User: The target is peptide deformylase from Pseudomonadota.

Target sequence: MIKPIRKMGDPCLLKVSDLVTTEEFGSQGLFDLLTDMEDTMRHLGGVGIAAPQIGVNKQVVIIEYYQKDITRYQDVGDCPRKVIINPVIKAVTEEEEPFFEGCLSVPGLRGEVSRPKSIEYEYFDENGNLHKGADNGFLARVMQHECDHLQGILYPMRMKDMSTLAFINLD

Starting nanobody, numbered sequentially along the chain: QVQLVESGGGLVQVGGSLRLSCVVSGSISDIGMMGWYRQAPGKRREMVADITSFGRTGYAGSVKGRFTISRDNAKKTSYLQMNNVKPEDTGVYYCRLVSGNSYWGQGTQVTVSS

Backbone model:
């Protein structure tokens, strides 16, 4: 079901989300949450979504994007549906990369955020299987953005130069 | 084939301490998320504590501040340190592993006596 997106200013976006418990893996409640998150993300045209953005303070993220469907980012490739539960992300270099980010919870705006270029990560899928990996491209950027939601952090809170925060459509 | 074996249960006095262990064996290379559950006589099995592969933890409200879950990934072992135990902590304690499937140990009895 498509859910109302929670927007910046809603207190739920500032909470540190709870871990998904061993009891919740494989449960109908988790699958229903994933369906709601997917439906909402696809309806709004997002490349990722975190559970707090639909009012559920659990450590669940979905990322899915295909270059053919994206005009606002070039050369980002494809990320088939990726369910990310209880993630840990670690920067693996001091090198940072600036990138203009937007968020479904901060509609109509974009801003430049500098983040570590290269990360290593671990997470569980919806069945509790452990996944480990590394990335230094657009997926690394999206994962860091979405995992910040699980810590109650929105992208404007990461910005170094607030003068880059602007409406997407300046007429 | 994956097996979970709990140990360390027994009789403990109110206010005392006990440490439970759960060893995972068999054909599994990466140990996923682990948890401890308990079941008192006539009650439903309830979650007590969970721990991720990188050591992030969660606790039931009834044990928070008294119990500590930990793990040793090299030994494929999870621990439950039970401090300041109460009569309501009496029950069979089960280790759980979630890694694609859900695996359970056979349980270890903990009895809190006054």
């Amino acid at each position: 079901m498509i859910k109302p997106i929670r927007k910046m200013g809603d207190p739920c976006l500032l909470k540190v989300s709870d871990l998904v418990t061993t009891e919740e893996f494989g449960s109908q409640g988790l699958f229903d949450l994933l369906t709601d998150m997917e439906d909402t993300m696809r309806h709004l045209g997002g490349v990722g979504i975190a559970a707090p953005q639909i009012g559920v303070n659990k450590q669940v993220v979905i990322i899915e994007y295909y270059q053919k469907d994206i005009t606002r980012y070039q050369d980002v490739g494809d990320c088939p549906r990726k369910v990310i539960i209880n993630p840990v992300i670690k920067a693996v270099t001091e090198e940072e990369e600036p990138f203009f980010e937007g968020c479904l919870s901060v509609p109509g705006l974009r801003g430049e955020v500098s983040r570590p270029k290269s990360i290593e990560y671990e997470y569980f899928d919806e069945n509790g299987n452990l996944h480990k990996g590394a990335d230094n491209g657009f997926l690394a950027r999206v994962m860091q953005h979405e995992c910040d939601h699980l810590q109650g952090i929105l992208y404007p809170m990461r910005m170094k130069d607030m003068s880059t925060l602007a409406f997407i459509n300046l007429d | 084939q994956v097996q979970l074996v709990e140990s360390g249960g027994g009789l403990v006095q109110v206010g005392g301490s006990l440490r439970l262990s759960c060893v995972v064996s068999g054909s599994i290379s990466d140990i996923g998320m682990m948890g401890w559950y308990r079941q008192a006589p006539g009650k439903r099995r309830e979650m007590v504590a969970d721990i991720t592969s990188f050591g992030r933890t969660g606790y039931a409200g009834s044990v928070k501040g008294r119990f500590t879950i930990s793990r040793d990934n090299a030994k494929k072992t999870s621990y439950l340190q039970m401090n300041n135990v109460k009569p309501e902590d009496t029950g069979v304690y089960y280790c759980r592993l979630v890694s694609g499937n859900s695996y359970w140990g056979q349980g270890t009895q903990v009895t809190v006596s006054s």

Advisor: All structures and effects on binding discussed here are computed predictions, not measurements.

User: What does Gly100Pro do in the nanobody's CDR3?

Advisor: The calculation strongly disfavors it. Gly100 hydrogen-bonds through its backbone to the target's Asn129 and to the backbone of Asn127, whereas proline only grazes them. The binder's Arg56 also loses its bond to the target's Pro87 backbone. This spot probably needs a backbone shape that glycine adopts more easily.

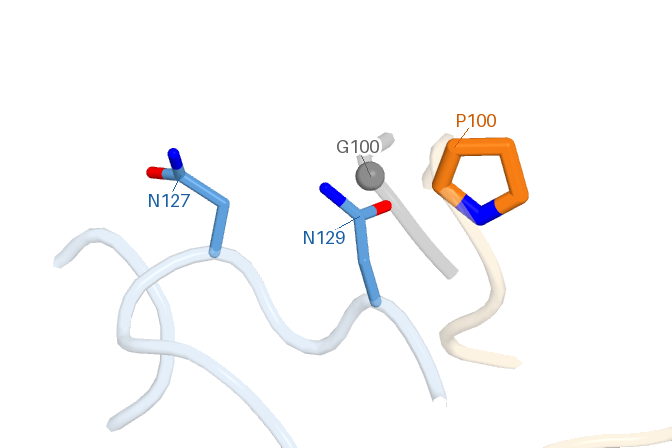
Gly100Pro beside Asn127 and Asn129, with the old side chain gray, the new one orange and target residues blue. Only one of the repeated predictions is pictured each time, with dashes for its possible hydrogen bonds; the text goes by what most predictions agree on, which may be fewer bonds.

User: And Phe54Lys, in CDR2?

Advisor: It is heavily disfavored. Phe54 rests against the target's Val88 and Glu122, but with lysine the model cannot place the nanobody reliably. Although Glu122 is acidic, a long, charged side chain seems a poor match beside the nonpolar Val88.

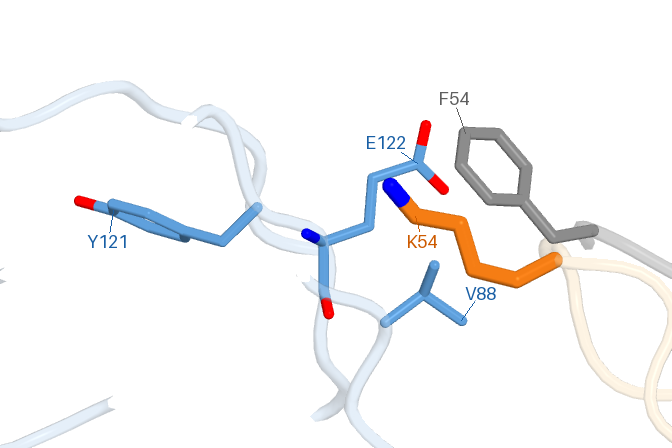
Phe54Lys laid onto the earlier pose, near the target's Val88, Tyr121 and Glu122.

User: What about Thr57Val, further along CDR2?

Advisor: The calculation is essentially indifferent. Either side chain only brushes the target's Leu19, and a new contact between the binder's Met47 and the target's Thr21 brings no clear gain. The starting nanobody remains the best design so far.

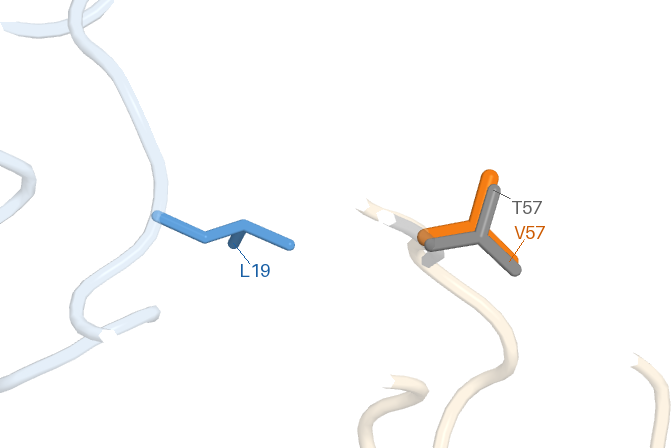
Thr57Val beside the target's Leu19.

User: How does the same swap fare at Thr52Val?

Advisor: This CDR2 mutation is sharply disfavored. Thr52 lies against the target's Leu19 and Phe124, and valine keeps only Phe124. The binder's Tyr37 gains packing with the target's Thr22, but Gly100 loses its backbone bond to Asn127. Since valine is about threonine's size, the missing hydroxyl may matter, perhaps for loop shape.

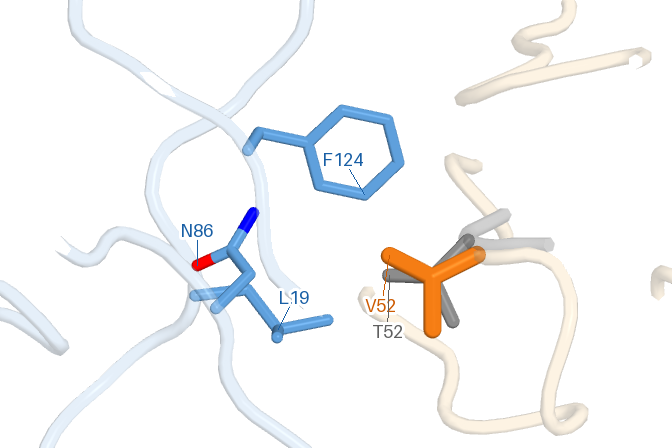
Thr52Val with the target's Leu19, Asn86 and Phe124.

User: What happens with Ser99Tyr in CDR3?

Advisor: The calculation disfavors it by a wide margin. Ser99 skims the target's Asn127, Gly128 and Asn129, while tyrosine settles against Leu130. Meanwhile, the binder's Met33 and Thr52 lose the target's Phe25 and Phe124, respectively, and Gly100 switches its backbone bond from Asn127 to Gly128. The bulky ring may gain its contact by unseating other residues.

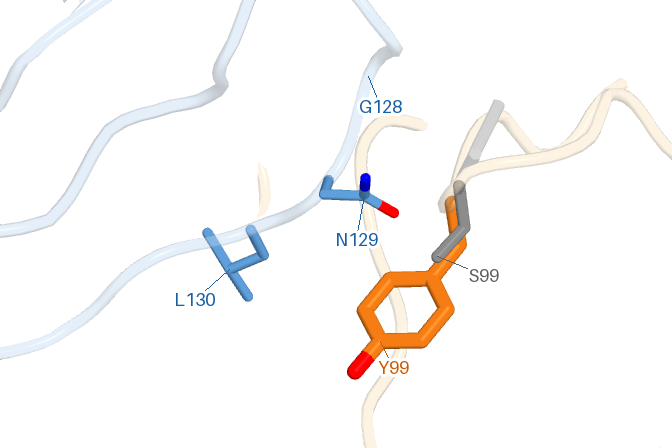
Ser99Tyr with the target's Gly128, Asn129 and Leu130.

User: And Gly100Val?

Advisor: Valine is strongly disfavored. No dependable binding pose emerges to preserve glycine's bonds to the target's Asn127 and Asn129. Like proline, valine restricts the backbone, which supports the idea that this position needs glycine's flexibility or small size.

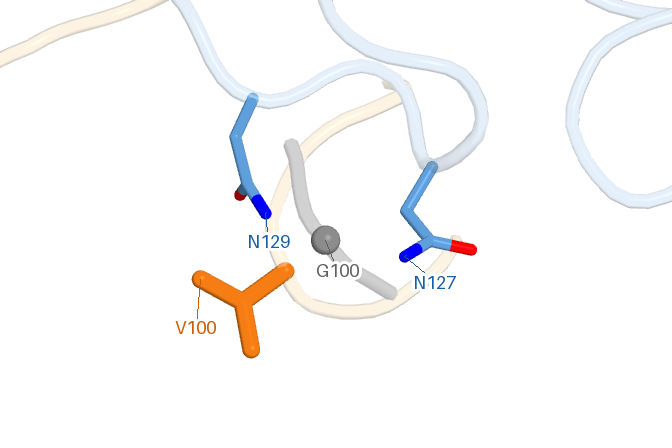
Gly100Val laid onto the earlier pose, beside the target's Asn127 and Asn129.

User: What does Phe54Arg give?

Advisor: It gives a heavily disfavored design. The ring that met the target's Val88 and Glu122 is gone, and the predicted placement becomes uncertain. As with lysine, a positive charge near Glu122 apparently cannot replace nonpolar packing.

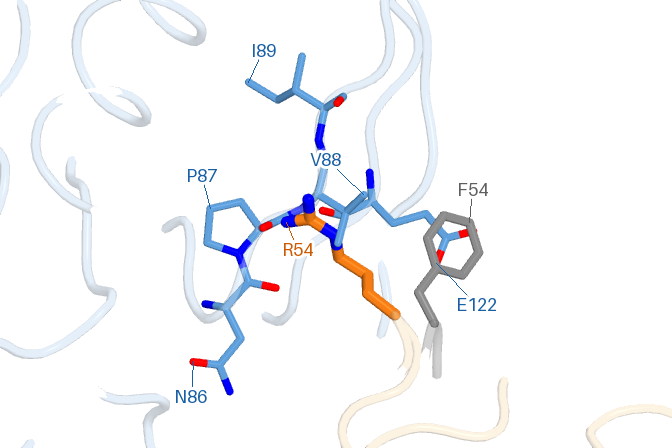
Phe54Arg laid onto the earlier pose, near the target's Asn86, Pro87, Val88, Ile89 and Glu122.

User: How about Arg56Gln, also in CDR2?

Advisor: The calculation favors it, making this the best design so far. Arg56 leans on the target's Leu19 and hydrogen-bonds to Gln59 and the Pro87 backbone. Glutamine gives up those bonds, keeps Leu19 and adds packing against Val88. A shorter, neutral side chain may suit these nonpolar neighbors, and exposed hydrogen bonds often contribute little because water competes for them.

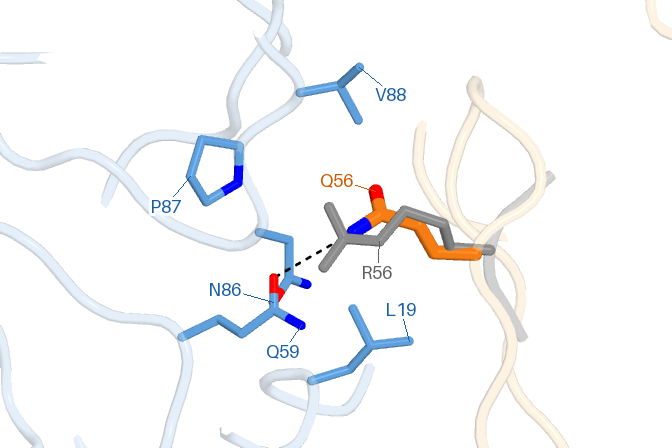
Arg56Gln with the target's Leu19, Gln59, Asn86, Pro87 and Val88.

User: What does adding Gly58Ala do?

Advisor: It is favored and joins Arg56Gln in the best design so far. Gly58, in CDR2, grazes the target's Leu19, and alanine lightly touches Thr21 too. The binder's Phe54 gains the target's Leu130, while Gln56 loses Val88. Alanine's own contacts seem too faint to explain the gain, so it may instead steady the loop.

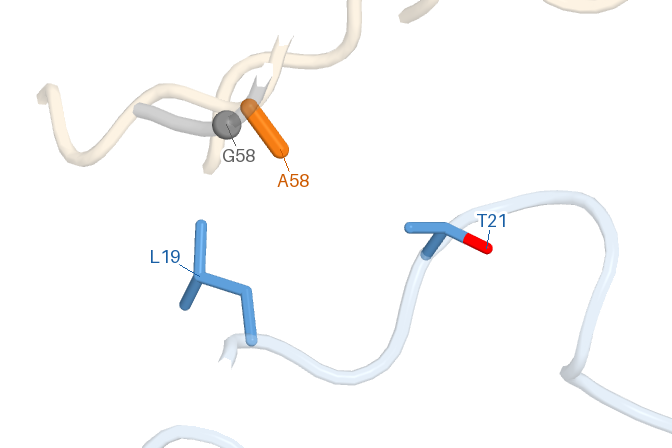
Gly58Ala beside the target's Leu19 and Thr21.

User: What about Phe54Met + Arg96Glu?

Advisor: The pair is strongly disfavored, with no trustworthy pose. In the best design so far, Phe54 covers the target's Val88, Glu122, Phe124 and Leu130, while CDR3's Arg96 packs against Thr22 and hydrogen-bonds to its backbone. Reversing that charge near the target's acidic Glu23 could be costly, but neither mutation can be blamed individually.

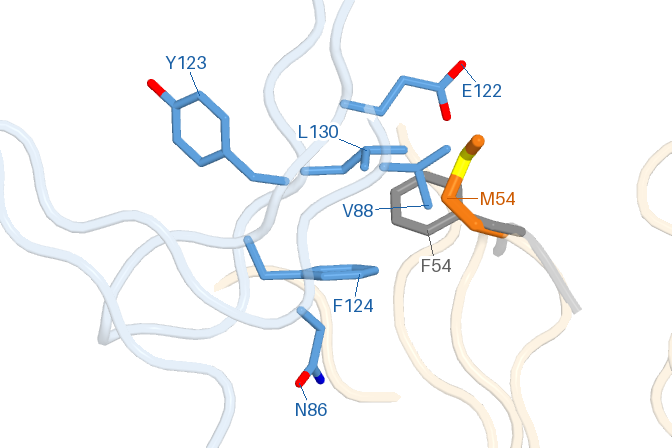
Phe54Met laid onto the earlier pose, with the target's Asn86, Val88, Glu122, Tyr123, Phe124 and Leu130.

User: And Ser53Gln + Phe54Val?

Advisor: This CDR2 pair is favored by the calculation, and both mutations enter the best design so far. Ser53 has only glancing contact with the target's Glu122, Phe124 and Leu130 by this stage, whereas glutamine hydrogen-bonds to Glu122 and packs against the other two. Val54 retains just Val88. Elsewhere, the binder's Thr52 loses Phe124, and Gly100 shifts its backbone bond from the target's Asn127 to Gly128. Glutamine appears to take over surface that phenylalanine vacates, though neither mutation can be credited alone.

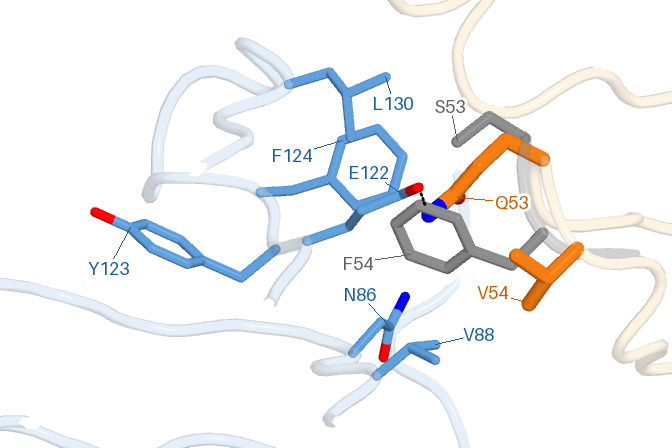
Ser53Gln + Phe54Val with the target's Asn86, Val88, Glu122, Tyr123, Phe124 and Leu130.

User: How does Ile31Gln fare in CDR1?

Advisor: It comes out about neutral and is not kept. Both side chains only skim the target's Leu130, so the position seems peripheral. The binder's Met33 loses contact with the target's Phe25 without an evident penalty.

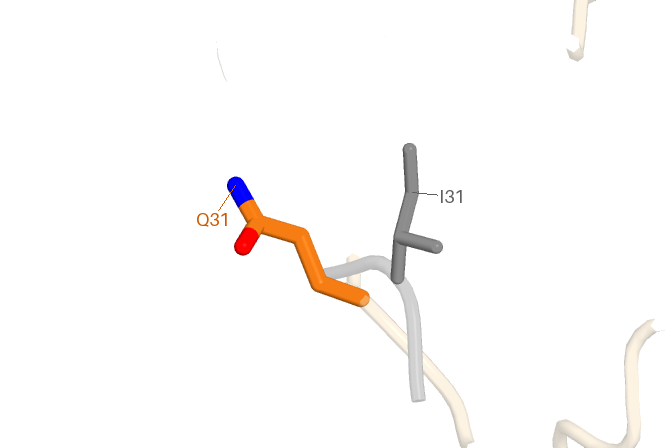
Ile31Gln, with no target residue close enough to be drawn.

User: What about its neighbor, Asp30Leu?

Advisor: The calculation disfavors it. Asp30 forms a salt bridge with the target's Lys132, while leucine merely brushes Lys132 and Leu130. The likely cost is trading a matched pair of charges for almost no packing.

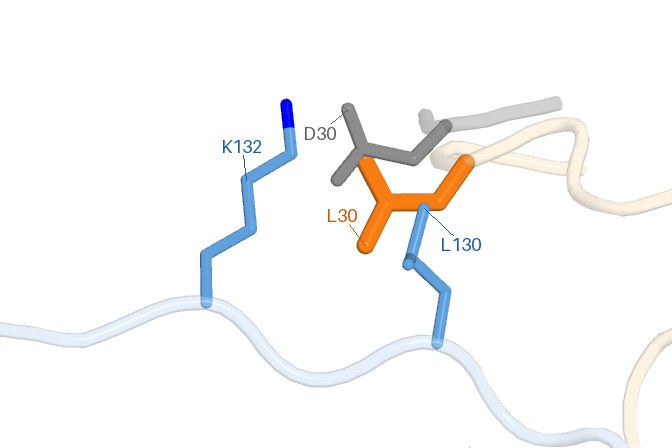
Asp30Leu beside the target's Leu130 and Lys132.

User: And Asp50Leu, in CDR2?

Advisor: That is heavily disfavored, and the model finds no convincing pose. Asp50 nestles against the target's Thr21 and Thr22, hydrogen-bonding to both the side chain and backbone of Thr22. Leucine's side chain cannot make those bonds, which probably anchor the nanobody.

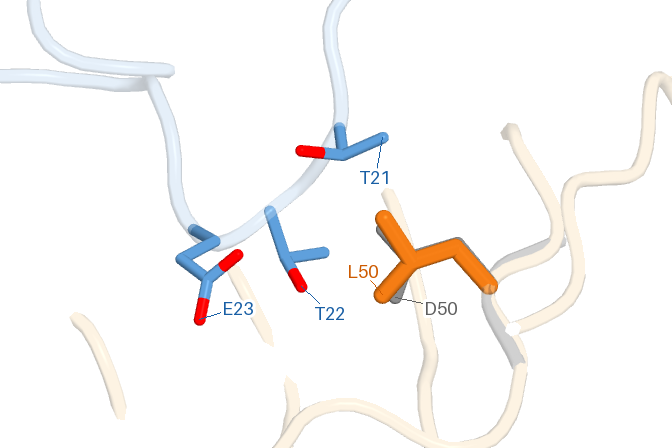
Asp50Leu laid onto the earlier pose, by the target's Thr21, Thr22 and Glu23.

User: What happens with Asp30Leu + Asp50Ser?

Advisor: The combination is strongly disfavored and leaves the pose unresolved. It removes the aspartates that engage the target's Lys132 and Thr22. Asp30Leu alone costs less, so Asp50Ser appears to add to the damage, perhaps because serine is too short and lacks the carboxylate.

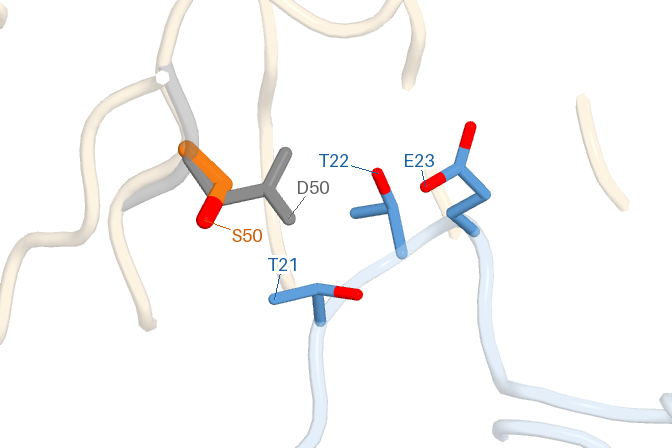
Asp50Ser laid onto the earlier pose, by the target's Thr21, Thr22 and Glu23.

User: How about Gly32Ser in CDR1?

Advisor: The calculation sharply disfavors it. Gly32 sits lightly against the target's Phe124, and serine packs more closely. That added contact does not explain the drop; the loop may need a conformation that suits glycine.

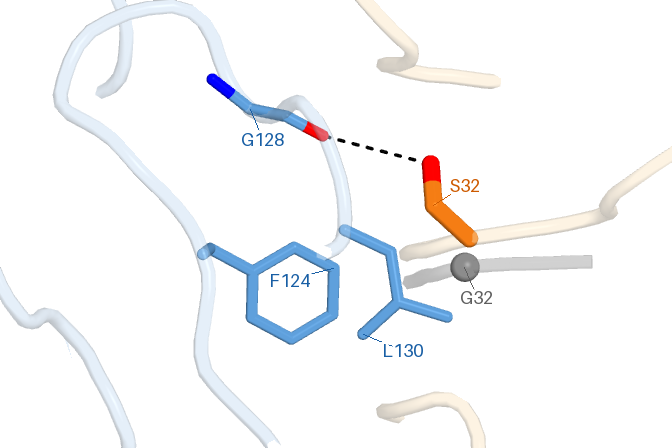
Gly32Ser with the target's Phe124, Gly128 and Leu130.

User: What does Asp50Gln do?

Advisor: It is strongly disfavored, again without a reliable pose. Glutamine can form hydrogen bonds, but it is longer than aspartate and uncharged. Together with leucine and serine, it suggests that the target's Thr22 calls for aspartate's particular reach and charge.

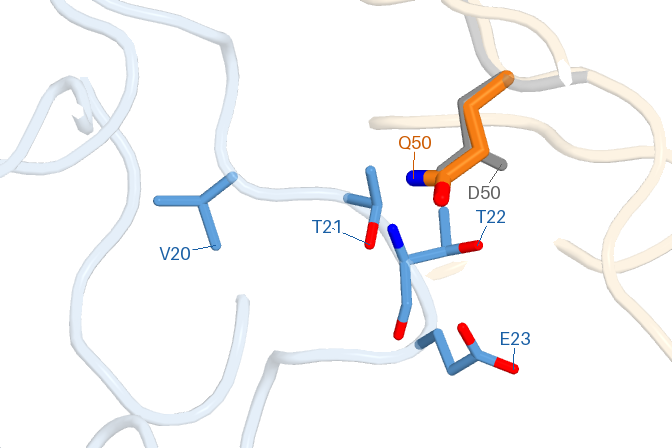
Asp50Gln laid onto the earlier pose, by the target's Val20, Thr21, Thr22 and Glu23.

User: What does Thr52Val do now that CDR2 has changed around it?

Advisor: It remains heavily disfavored. This time valine keeps threonine's contact with the target's Leu19. The binder's Gln56 gains a hydrogen bond to the target's Gln59 and Ala58 packs against Leu19, while Val98 loses Phe25. The contacts shift differently in the two backgrounds and explain little, leaving the lost hydroxyl as the common suspect.

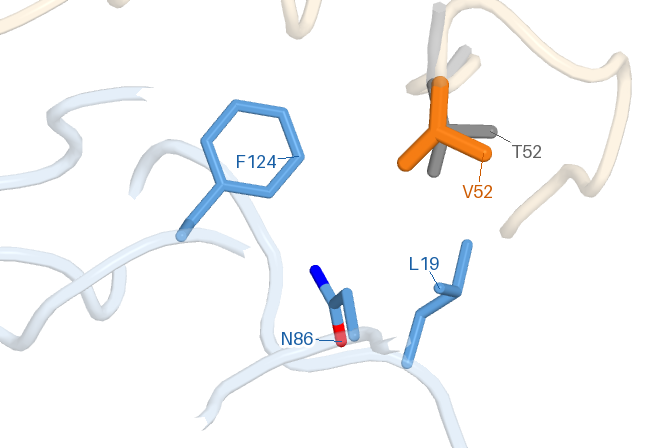
Thr52Val in the altered CDR2, with the target's Leu19, Asn86 and Phe124.

User: Which design is best overall?

Advisor: The one carrying Ser53Gln + Phe54Val + Arg56Gln + Gly58Ala. The calculation strongly favors it over the start and predicts its interface with confidence.

Its sequence is: QVQLVESGGGLVQVGGSLRLSCVVSGSISDIGMMGWYRQAPGKRREMVADITQVGQTAYAGSVKGRFTISRDNAKKTSYLQMNNVKPEDTGVYYCRLVSGNSYWGQGTQVTVSS

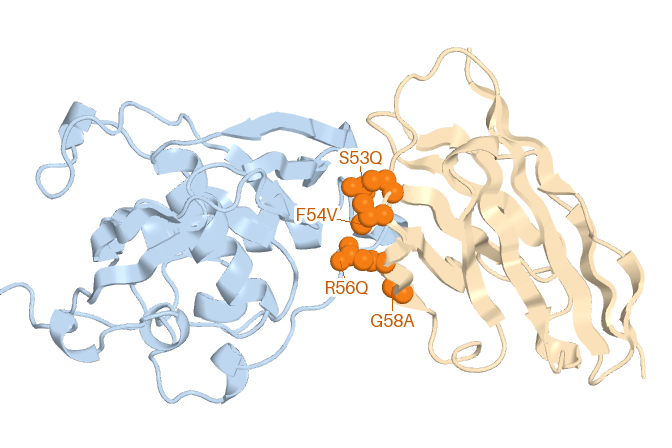
The final complex, with the target pale blue, the binder pale orange and side chains that differ from the start as orange spheres.

User: What does this target want from a binder?

Advisor: The predictions favor a polar anchor on the target's Thr22, made by the binder's Asp50 together with Tyr37 and Arg96. Around it, the binder's nonpolar Met33, Met47 and Val98 cover the target's Thr21, Thr22, Phe25 and Phe124. An acidic side chain at binder position 30 suits the target's Lys132.

Along the target's Leu19, Val88, Glu122, Phe124 and Leu130, they favor neutral CDR2 side chains: Thr52 with its hydroxyl, Gln53 paired with a nonpolar Val54, and glutamine over arginine at 56, supported by Ala58. Near the target's Phe124 and its Asn127 to Asn129 loop, they favor keeping the binder's Gly32, Ser99 and Gly100 small, with Gly100 bonding through its backbone.

Binder positions 31 and 57 tolerate the swaps tried. The changes to avoid, by these predictions, are replacing Asp50 or Asp30, putting a positive charge at 54 or valine at 52, and adding bulk at 32, 99 or 100, even when it creates a new contact.